Researcher: A tyrosine on one strand of translationally-controlled tumor protein lies against both helices of a 63-residue minibinder.

The target sequence is MIIYRDLISHDEMFSDVYKIREIADGLCLEVEGKMVSRTEGNIDDSLFGGNASAEGPEGEGPESTVITGVDIVMNHHLRETSFTKEAYKKYIKDYMKSIKCKLEEQRPERVKPFMTEAAEQIKHILANFKNYQFFIGENMNPDCMVALLDYREDGVTPYMIFFKDGLEMEKC

The starting binder is NARLRRLLEFLRYLIRQLKEVVRQIATASGERRDALEEQRERIQRRIRKTKRFIQEAIAEMAQ

Folding the sequences together gives this model.
């Protein structure tokens, strides 16, 4: 099994158990998930970024709580975060600069294609900004990759977008 | 109908997400509140789209 970790934080982001394809000329990995429902005996609000409601009807049975979510997010403890368009522009500029610096040290031939591909992908993200949800690794490092979530044209099949050059692979 | 069941389950999921974001907005301010308001709008758009898909699926079953 291959684990994909954030290059900066080392947070686990996803694994090779999902359908993965390259997009944006190899700049990004598109990871297809599914909506899953899981029955939990004790619901930890932090599992949903601290957002799970405990205000369900009183008197429900102890095993009746069902948690629905995106399998990638639940399996790897990804945390949802929020951006205004202006906050994202600031974040992504700094993030791409940090990845560029790592590429200059390790794969200098990748730097120029990376910057060209990144500029085009950022334009696409900003043009479609209202469609995305944003996720970060479990430790919520503010300098790390923000993965994007959207849905297929069927309206219910989730997929996530990760920057390939911001990931490291770990063989387990 | 499997598609209708998936759409209804997804709608329930979105409504739960909406309630949580609204709760967070109630105690947020400044730039964080602005970001949460955009997230709420995204969820509401997704809910409207999902309701449209549900209506289409029901109409197809009636044919």
């Amino acid at each position: 099994m291959i684990i994909y970790r954030d290059l900066i934080s080392h947070d686990e982001m996803f694994s090779d158990v999902y359908k993965i394809r390259e997009i944006a000329d190899g700049l990004c990995l598109e990871v297809e998930g599914k909506m899953v429902s899981r029955t939990e005996g004790n619901i930890d609000d932090s599992l949903f970024g601290g957002n799970a409601s405990a205000e369900g009807p009183e008197g429900e049975g102890p095993e009746s709580t069902v948690i629905t979510g995106v399998d990638i997010v639940m399996n790897h403890h990804l945390r949802e975060t929020s951006f205004t368009k202006e906050a994202y522009k600031k974040y992504i500029k700094d993030y791409m600069k940090s990845i560029k610096c790592k590429l200059e040290e390790q794969r200098p031939e990748r730097v120029k294609p990376f910057m060209t591909e990144a500029a085009e992908q950022i334009k696409h993200i900003l043009a479609n900004f209202k469609n995305y949800q944003f996720f970060i690794g479990e430790n919520m490092n503010p300098d790390c990759m923000v993965a994007l979530l959207d849905y297929r044209e069927d309206g219910v099949t989730p997929y996530m977008i990760f920057f390939k050059d911001g990931l490291e692979m770990e063989k387990c | 109908n499997a598609r209708l069941r998936r759409l209804l389950e997804f709608l329930r999921y979105l409504i739960r997400q909406l309630k949580e974001v609204v709760r967070q907005i109630a105690t947020a301010s400044g730039e964080r509140r602005d970001a949460l308001e955009e997230q709420r709008e995204r969820i509401q758009r997704r809910i409207r789209k999902t309701k449209r898909f549900i209506q289409e699926a029901i109409a197809e079953m009636a044919q």

How do they fit together?

Modeller: That tyrosine is Y151. The binder's first helix lies across the target's M35, Y151 and V156, while the second runs along its loop at E80 to T84 and the stretch from F129 to Y132. All structures and effects here are computed predictions, with no binding measurements behind them.

Researcher: What does the binder change A35E, in the second helix, do?

Modeller: Predicted binding is greatly reduced. The alanine nestles against the target's S82 and F83, whereas the mutant has no reliable placement. That spot probably lacks room for a longer, charged side chain.

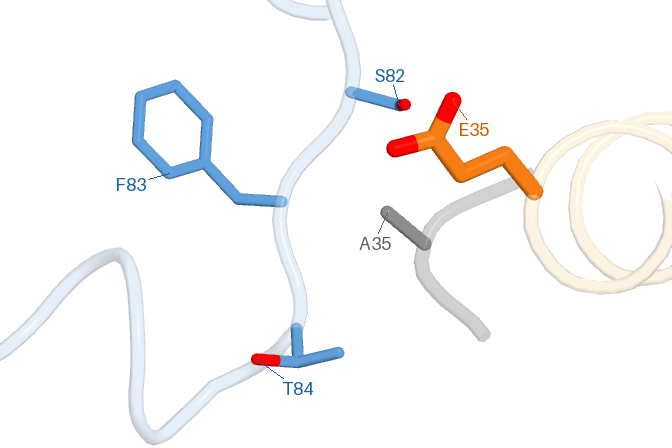
A35E near target S82, F83 and T84, with the old side chain gray, the new one orange and target residues blue. Only one of the repeated predictions is pictured each time, with dashes for its possible hydrogen bonds; the discussion ignores those that don't recur across predictions.

Researcher: What about Q17D/Q24E/L36V?

Modeller: Predicted binding is sharply reduced. Q17, in the first helix, grazes the target's E80, and aspartate puts a second negative charge there. Position 24 makes no lasting contact, and either residue at 36 only brushes target S82. Repulsion is plausible, though the changes aren't separated.

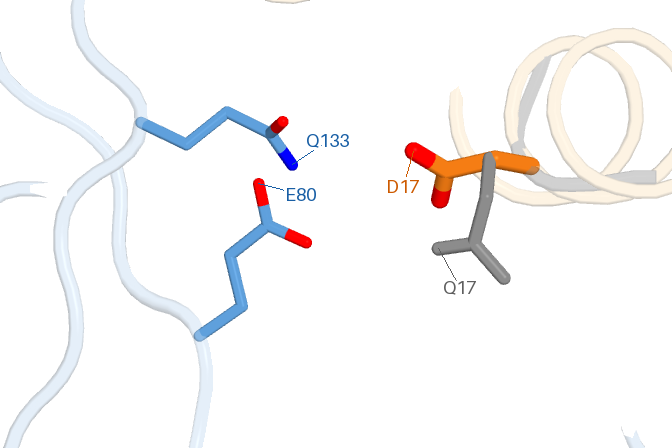
Q17D beside target E80 and Q133.

Researcher: And R3Y/K19R, both in the first helix?

Modeller: Predicted binding is plainly improved, making this the current lead. Tyrosine keeps the arginine's hydrogen bond to the backbone of target D154 and also rests against that residue. Position 19 stays off the target. The ring's added surface may help, but neither change appears alone.

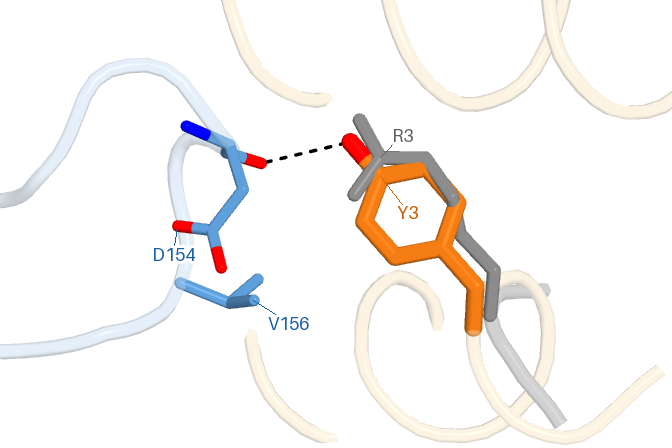
R3Y with target D154 and V156.

Researcher: How does R42E fare?

Modeller: It leaves predicted binding much reduced. From the second helix, R42 lies against the target's K130 and F134 and hydrogen-bonds to its Y132 backbone. Glutamate only leans on target N131. It cannot donate a hydrogen bond to a backbone carbonyl, and its charge may suit the acidic neighbourhood poorly.

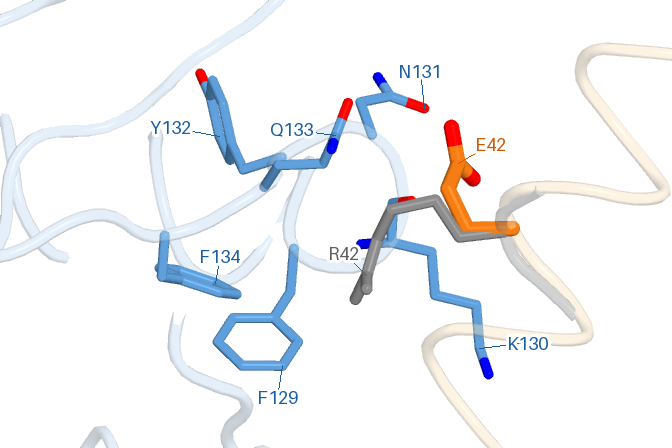
R42E beside target residues F129 to F134.

Researcher: What happens with R42N/R46Y/F53D?

Modeller: Predicted binding is heavily reduced, and the mutant finds no dependable position. Three second-helix contacts are altered at once: R42's bond to the target backbone, R46's salt bridge to target D150, and F53's packing on target D154 and G155. Tyrosine cannot form that bridge, and aspartate could repel D154, but the blame can't be divided.

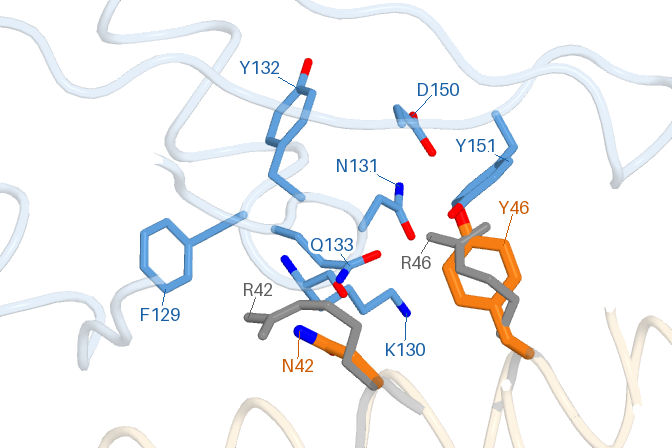
R46Y and R42N, overlaid on the earlier design's pose, near target K130, N131, D150 and Y151.

Researcher: Back in the first helix, Y3L/F10M/Q17F?

Modeller: Here predicted binding is greatly reduced. Leucine gives up Y3's contacts with target D154 and just skims V156. Methionine retains F10's target partners, M35, Y151 and V156, while F17 settles against target N51 and E80. Losing the D154 contacts could be responsible, as could the bulk at 17.

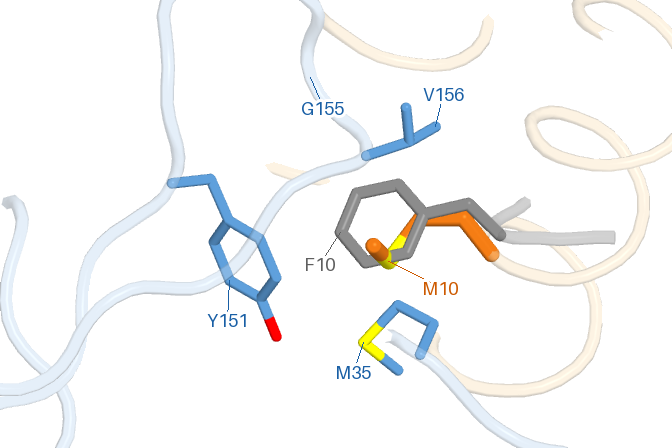
F10M among target M35, Y151 and V156.

Researcher: Y13F/F53L changes a ring in each helix. With what result?

Modeller: Predicted binding is essentially unchanged, so the current lead stays. F13 keeps the tyrosine's contacts with target M35, T68 and G69 and adds N51, A52 and S53. The binder's smaller L53 only grazes target D154 and G155. Either both changes are tolerated or they offset each other.

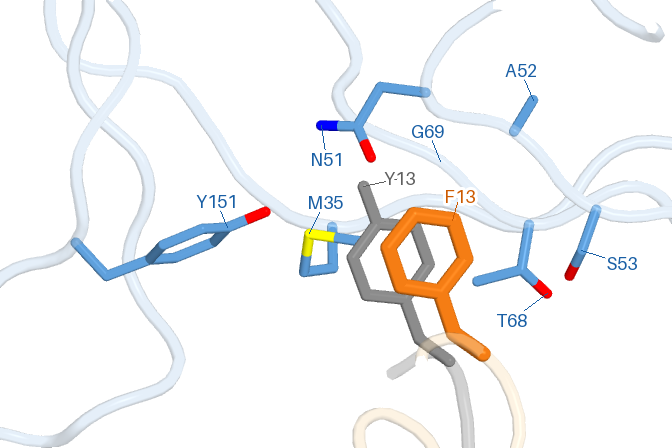
Y13F with target M35, N51 to S53, T68 and G69.

Researcher: What does the charge reversal E38K do?

Modeller: It leaves predicted binding about the same. E38, in the second helix, lightly touches target F83, T84, K85 and F129, and lysine brushes only F83. Nearby, binder R42 trades its bond to the target's Y132 backbone for one to Q133. Charge at 38 seems to matter little.

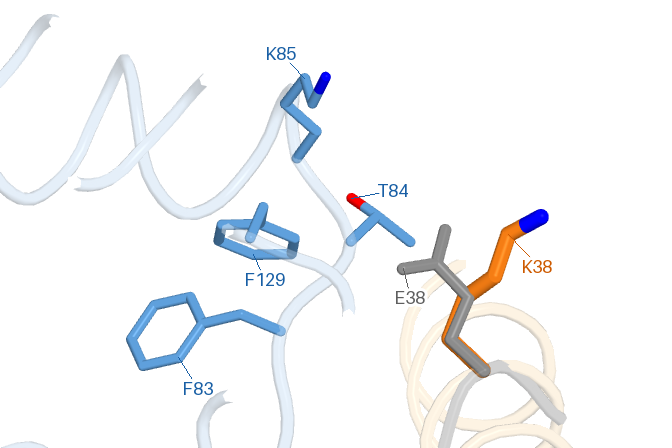
E38K near target F83, T84, K85 and F129.

Researcher: And E38D/R46K, which keeps both charges?

Modeller: Predicted binding is strongly reduced. D38 remains peripheral. K46 still rests on target Y151 and hydrogen-bonds to the N131 backbone, but the salt bridge to D150 is gone. Arginine's longer reach and forked tip may be needed there, although aspartate's poor helix propensity could contribute.

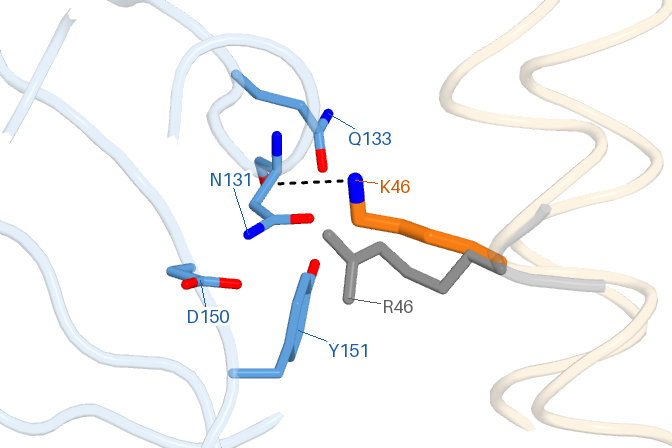
R46K with target N131, D150 and Y151.

Researcher: How about R45L, in the same helix?

Modeller: Predicted binding is effectively unchanged. R45 lies along target K130 and hydrogen-bonds to its backbone, while leucine makes no persistent contact. Those interactions apparently add little.

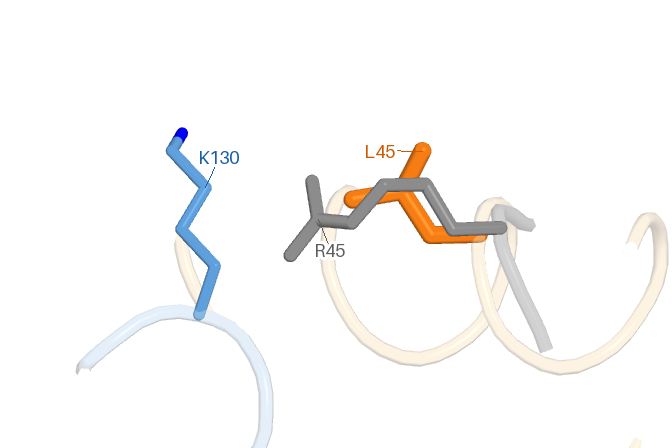
R45L beside target K130.

Researcher: What comes of L7I/Y13Q?

Modeller: Predicted binding is severely reduced, with no trustworthy arrangement for the pair. In the current lead, L7 covers target V156 and Y13 covers M35, T68 and G69. Isoleucine branches closer to the backbone and glutamine lacks a ring, so either could loosen the first helix's grip.

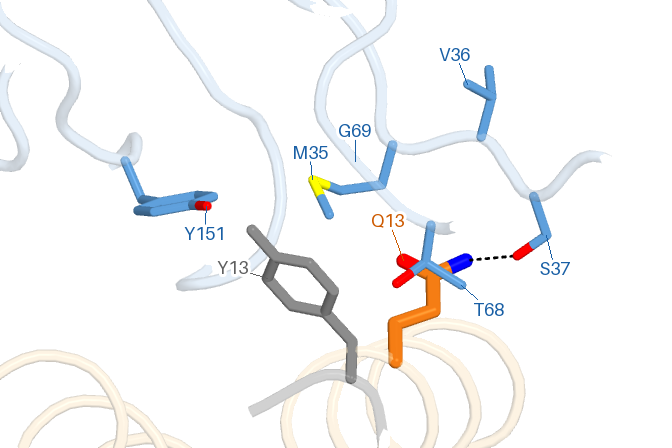
Y13Q near target M35, T68 and G69.

Researcher: And L7I/Q39Y?

Modeller: Predicted binding is greatly reduced for this pair. I7 merely skims target D154 and V156. In the second helix, Y39 keeps the glutamine's hydrogen bond to target E80 and adds packing on E80 and S82. Both L7I mutants do badly, which suggests leucine's shape matters, though each carries another change.

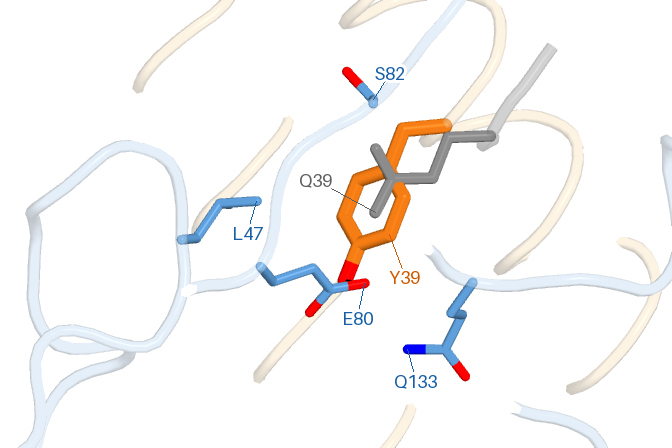
Q39Y with target E80 and S82.

Researcher: What does R16L/Q39K/F53L give?

Modeller: Predicted binding is clearly improved, and this becomes the current lead. K39 turns the hydrogen bond with target E80 into a salt bridge. R16 only grazed target T68, whereas L16 rests on target S53. The binder's L53 again makes slight contact. Its R42 shifts from target K130 toward N131 and Q133, R46 gains a bond to Q133, and Y13 leaves G69. Charge pairing is an attractive explanation, but it isn't isolated.

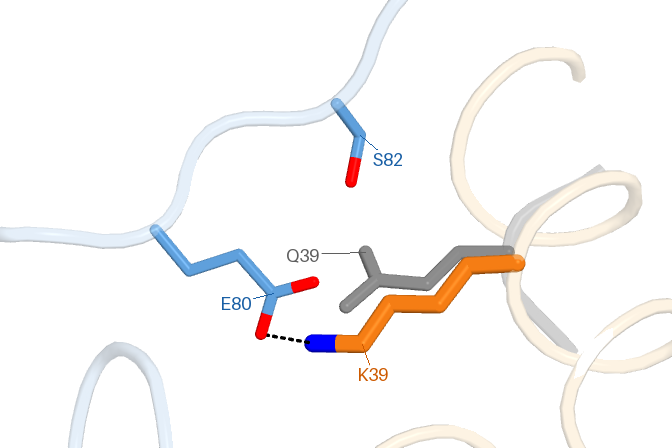
Q39K beside target E80 and S82.

Researcher: From there, R12L/R46W?

Modeller: Predicted binding is drastically reduced, and the mutant has no convincing placement. Two salt bridges are removed, from the first helix's R12 to target E55 and from R46 to target D150. Tryptophan's bulk may also fit poorly where R46 hydrogen-bonds to target N131 and Q133.

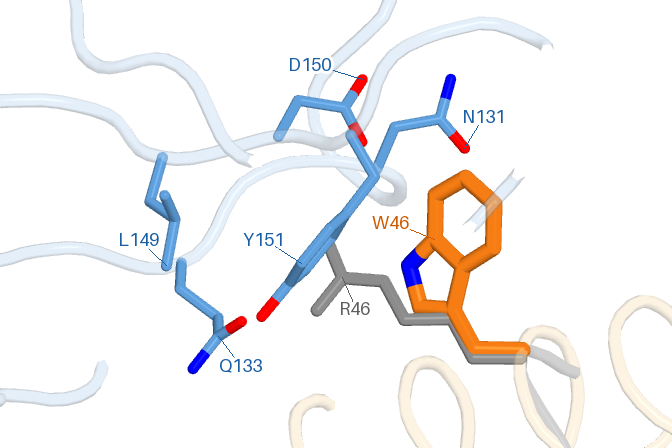
R46W, overlaid on the earlier design's pose, near target N131, Q133, D150 and Y151.

Researcher: What about R6E/F10M/Q44E?

Modeller: Overall, predicted binding is unchanged. E6 stays against target V156 but loses the arginine's hydrogen bond to T157. M10 keeps the same three target partners, and position 44 stays clear. Binder R46 loses its bonds to target N131 and Q133, while Y3 and R42 gain some packing. Methionine appears acceptable at 10, pointing suspicion for Y3L/F10M/Q17F toward the other two changes.

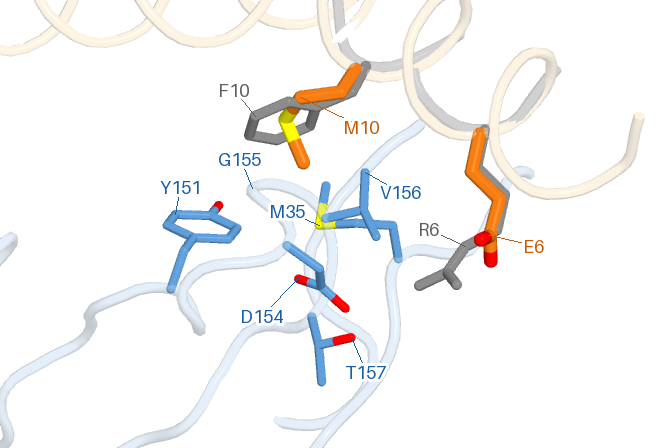
F10M and R6E with target M35, Y151, V156 and T157.

Researcher: And R12I/L53Q?

Modeller: Predicted binding is reduced, plainly but not drastically. I12 gives up the salt bridge to target E55. Q53 adds hydrogen bonds to the target backbone at E153 and D154, while binder R46 loses its bond to Q133. The missing bridge may outweigh the new bonds, which must compete with water.

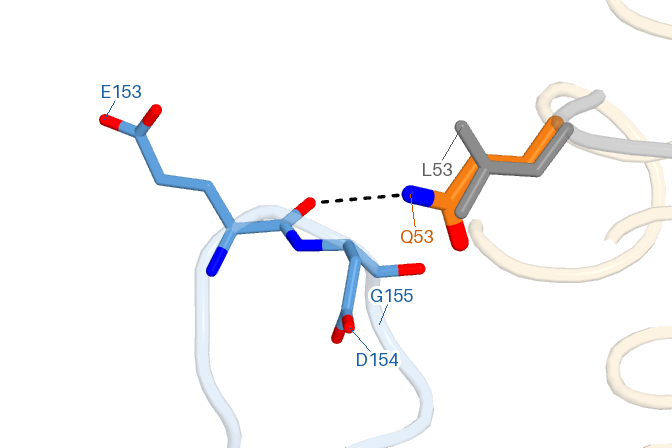
L53Q near target E153, D154 and G155.

Researcher: What does R42N do by itself?

Modeller: Predicted binding is distinctly improved, so it joins the current lead. The arginine forms a salt bridge with target E80, lies along N131 to Q133 and bonds to the Y132 backbone. Asparagine instead hydrogen-bonds to the backbone of K130 and N131, and binder R46 lets go of Q133. A short, neutral amide may fit this backbone more neatly, and unlike glutamate it can donate hydrogen bonds. The collapse of R42N/R46Y/F53D therefore more likely reflects its other changes, though it was built on an earlier lead.

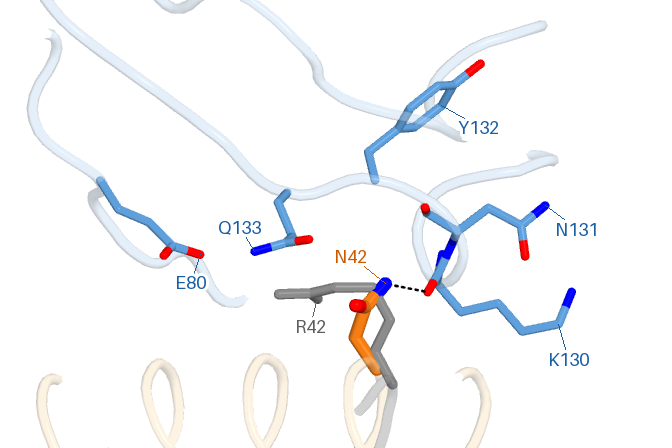
R42N with target E80 and K130 to Q133.

Researcher: How does Y3F/F10Q/R45I compare?

Modeller: Predicted binding is broadly unchanged. F3 loses the hydrogen bond to target D154 but packs there and on V156. Q10 keeps target M35 and V156 while losing Y151, and I45 touches K130 without a hydrogen bond. Binder R6 also loses its bond to target T157. New bonds from binder Y13 and Q17 to target S53, and a salt bridge from E38 to target K130, may compensate.

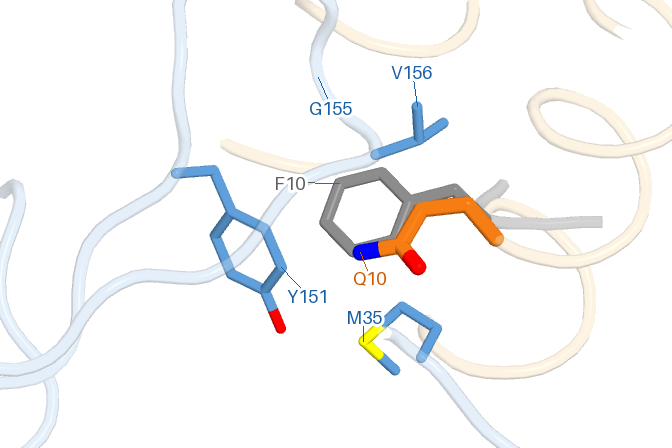
F10Q among target M35, Y151 and V156.

Researcher: Which design comes out best overall?

Modeller: The one carrying R3Y/R16L/K19R/Q39K/R42N/F53L, whose predicted binding is greatly improved over the start, with a confidently modelled interface.

Its sequence is NAYLRRLLEFLRYLILQLREVVRQIATASGERRDALEEKRENIQRRIRKTKRLIQEAIAEMAQ

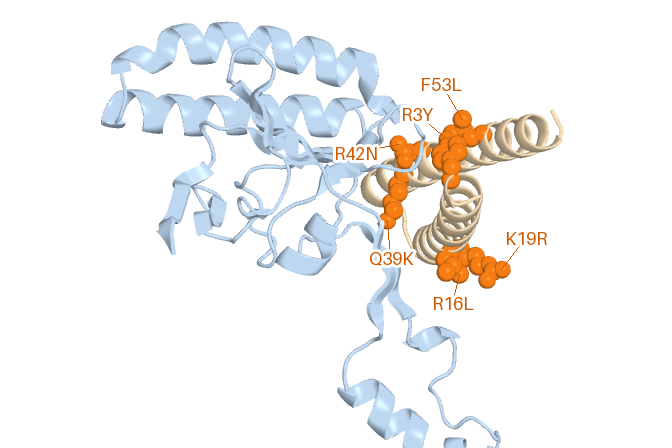
The final complex, with the target pale blue, the binder pale orange and side chains that differ from the start as orange spheres.

Researcher: So what does this target want from a binder?

Modeller: On the first helix, the predictions favor an aromatic ring at 3 against target D154, leucine at 7 on V156, and a ring at 13 over M35 and T68. Position 10 covers target M35, Y151 and V156 but seems flexible, and arginine at 12 appears worth keeping for E55.

On the second helix, they favor a small residue at 35 against target S82 and F83, lysine at 39 opposite E80, asparagine at 42 for the K130 and N131 backbone, and arginine at 46 for D150 and Y151. Positions 38 and 45 tolerate some variation.

They disfavor glutamate at 35 or 42, each damaging alone. On weaker evidence from combined changes, they also argue against aspartate at 17, isoleucine at 7, removing the rings at 3 or 13, and replacing R46, even with lysine.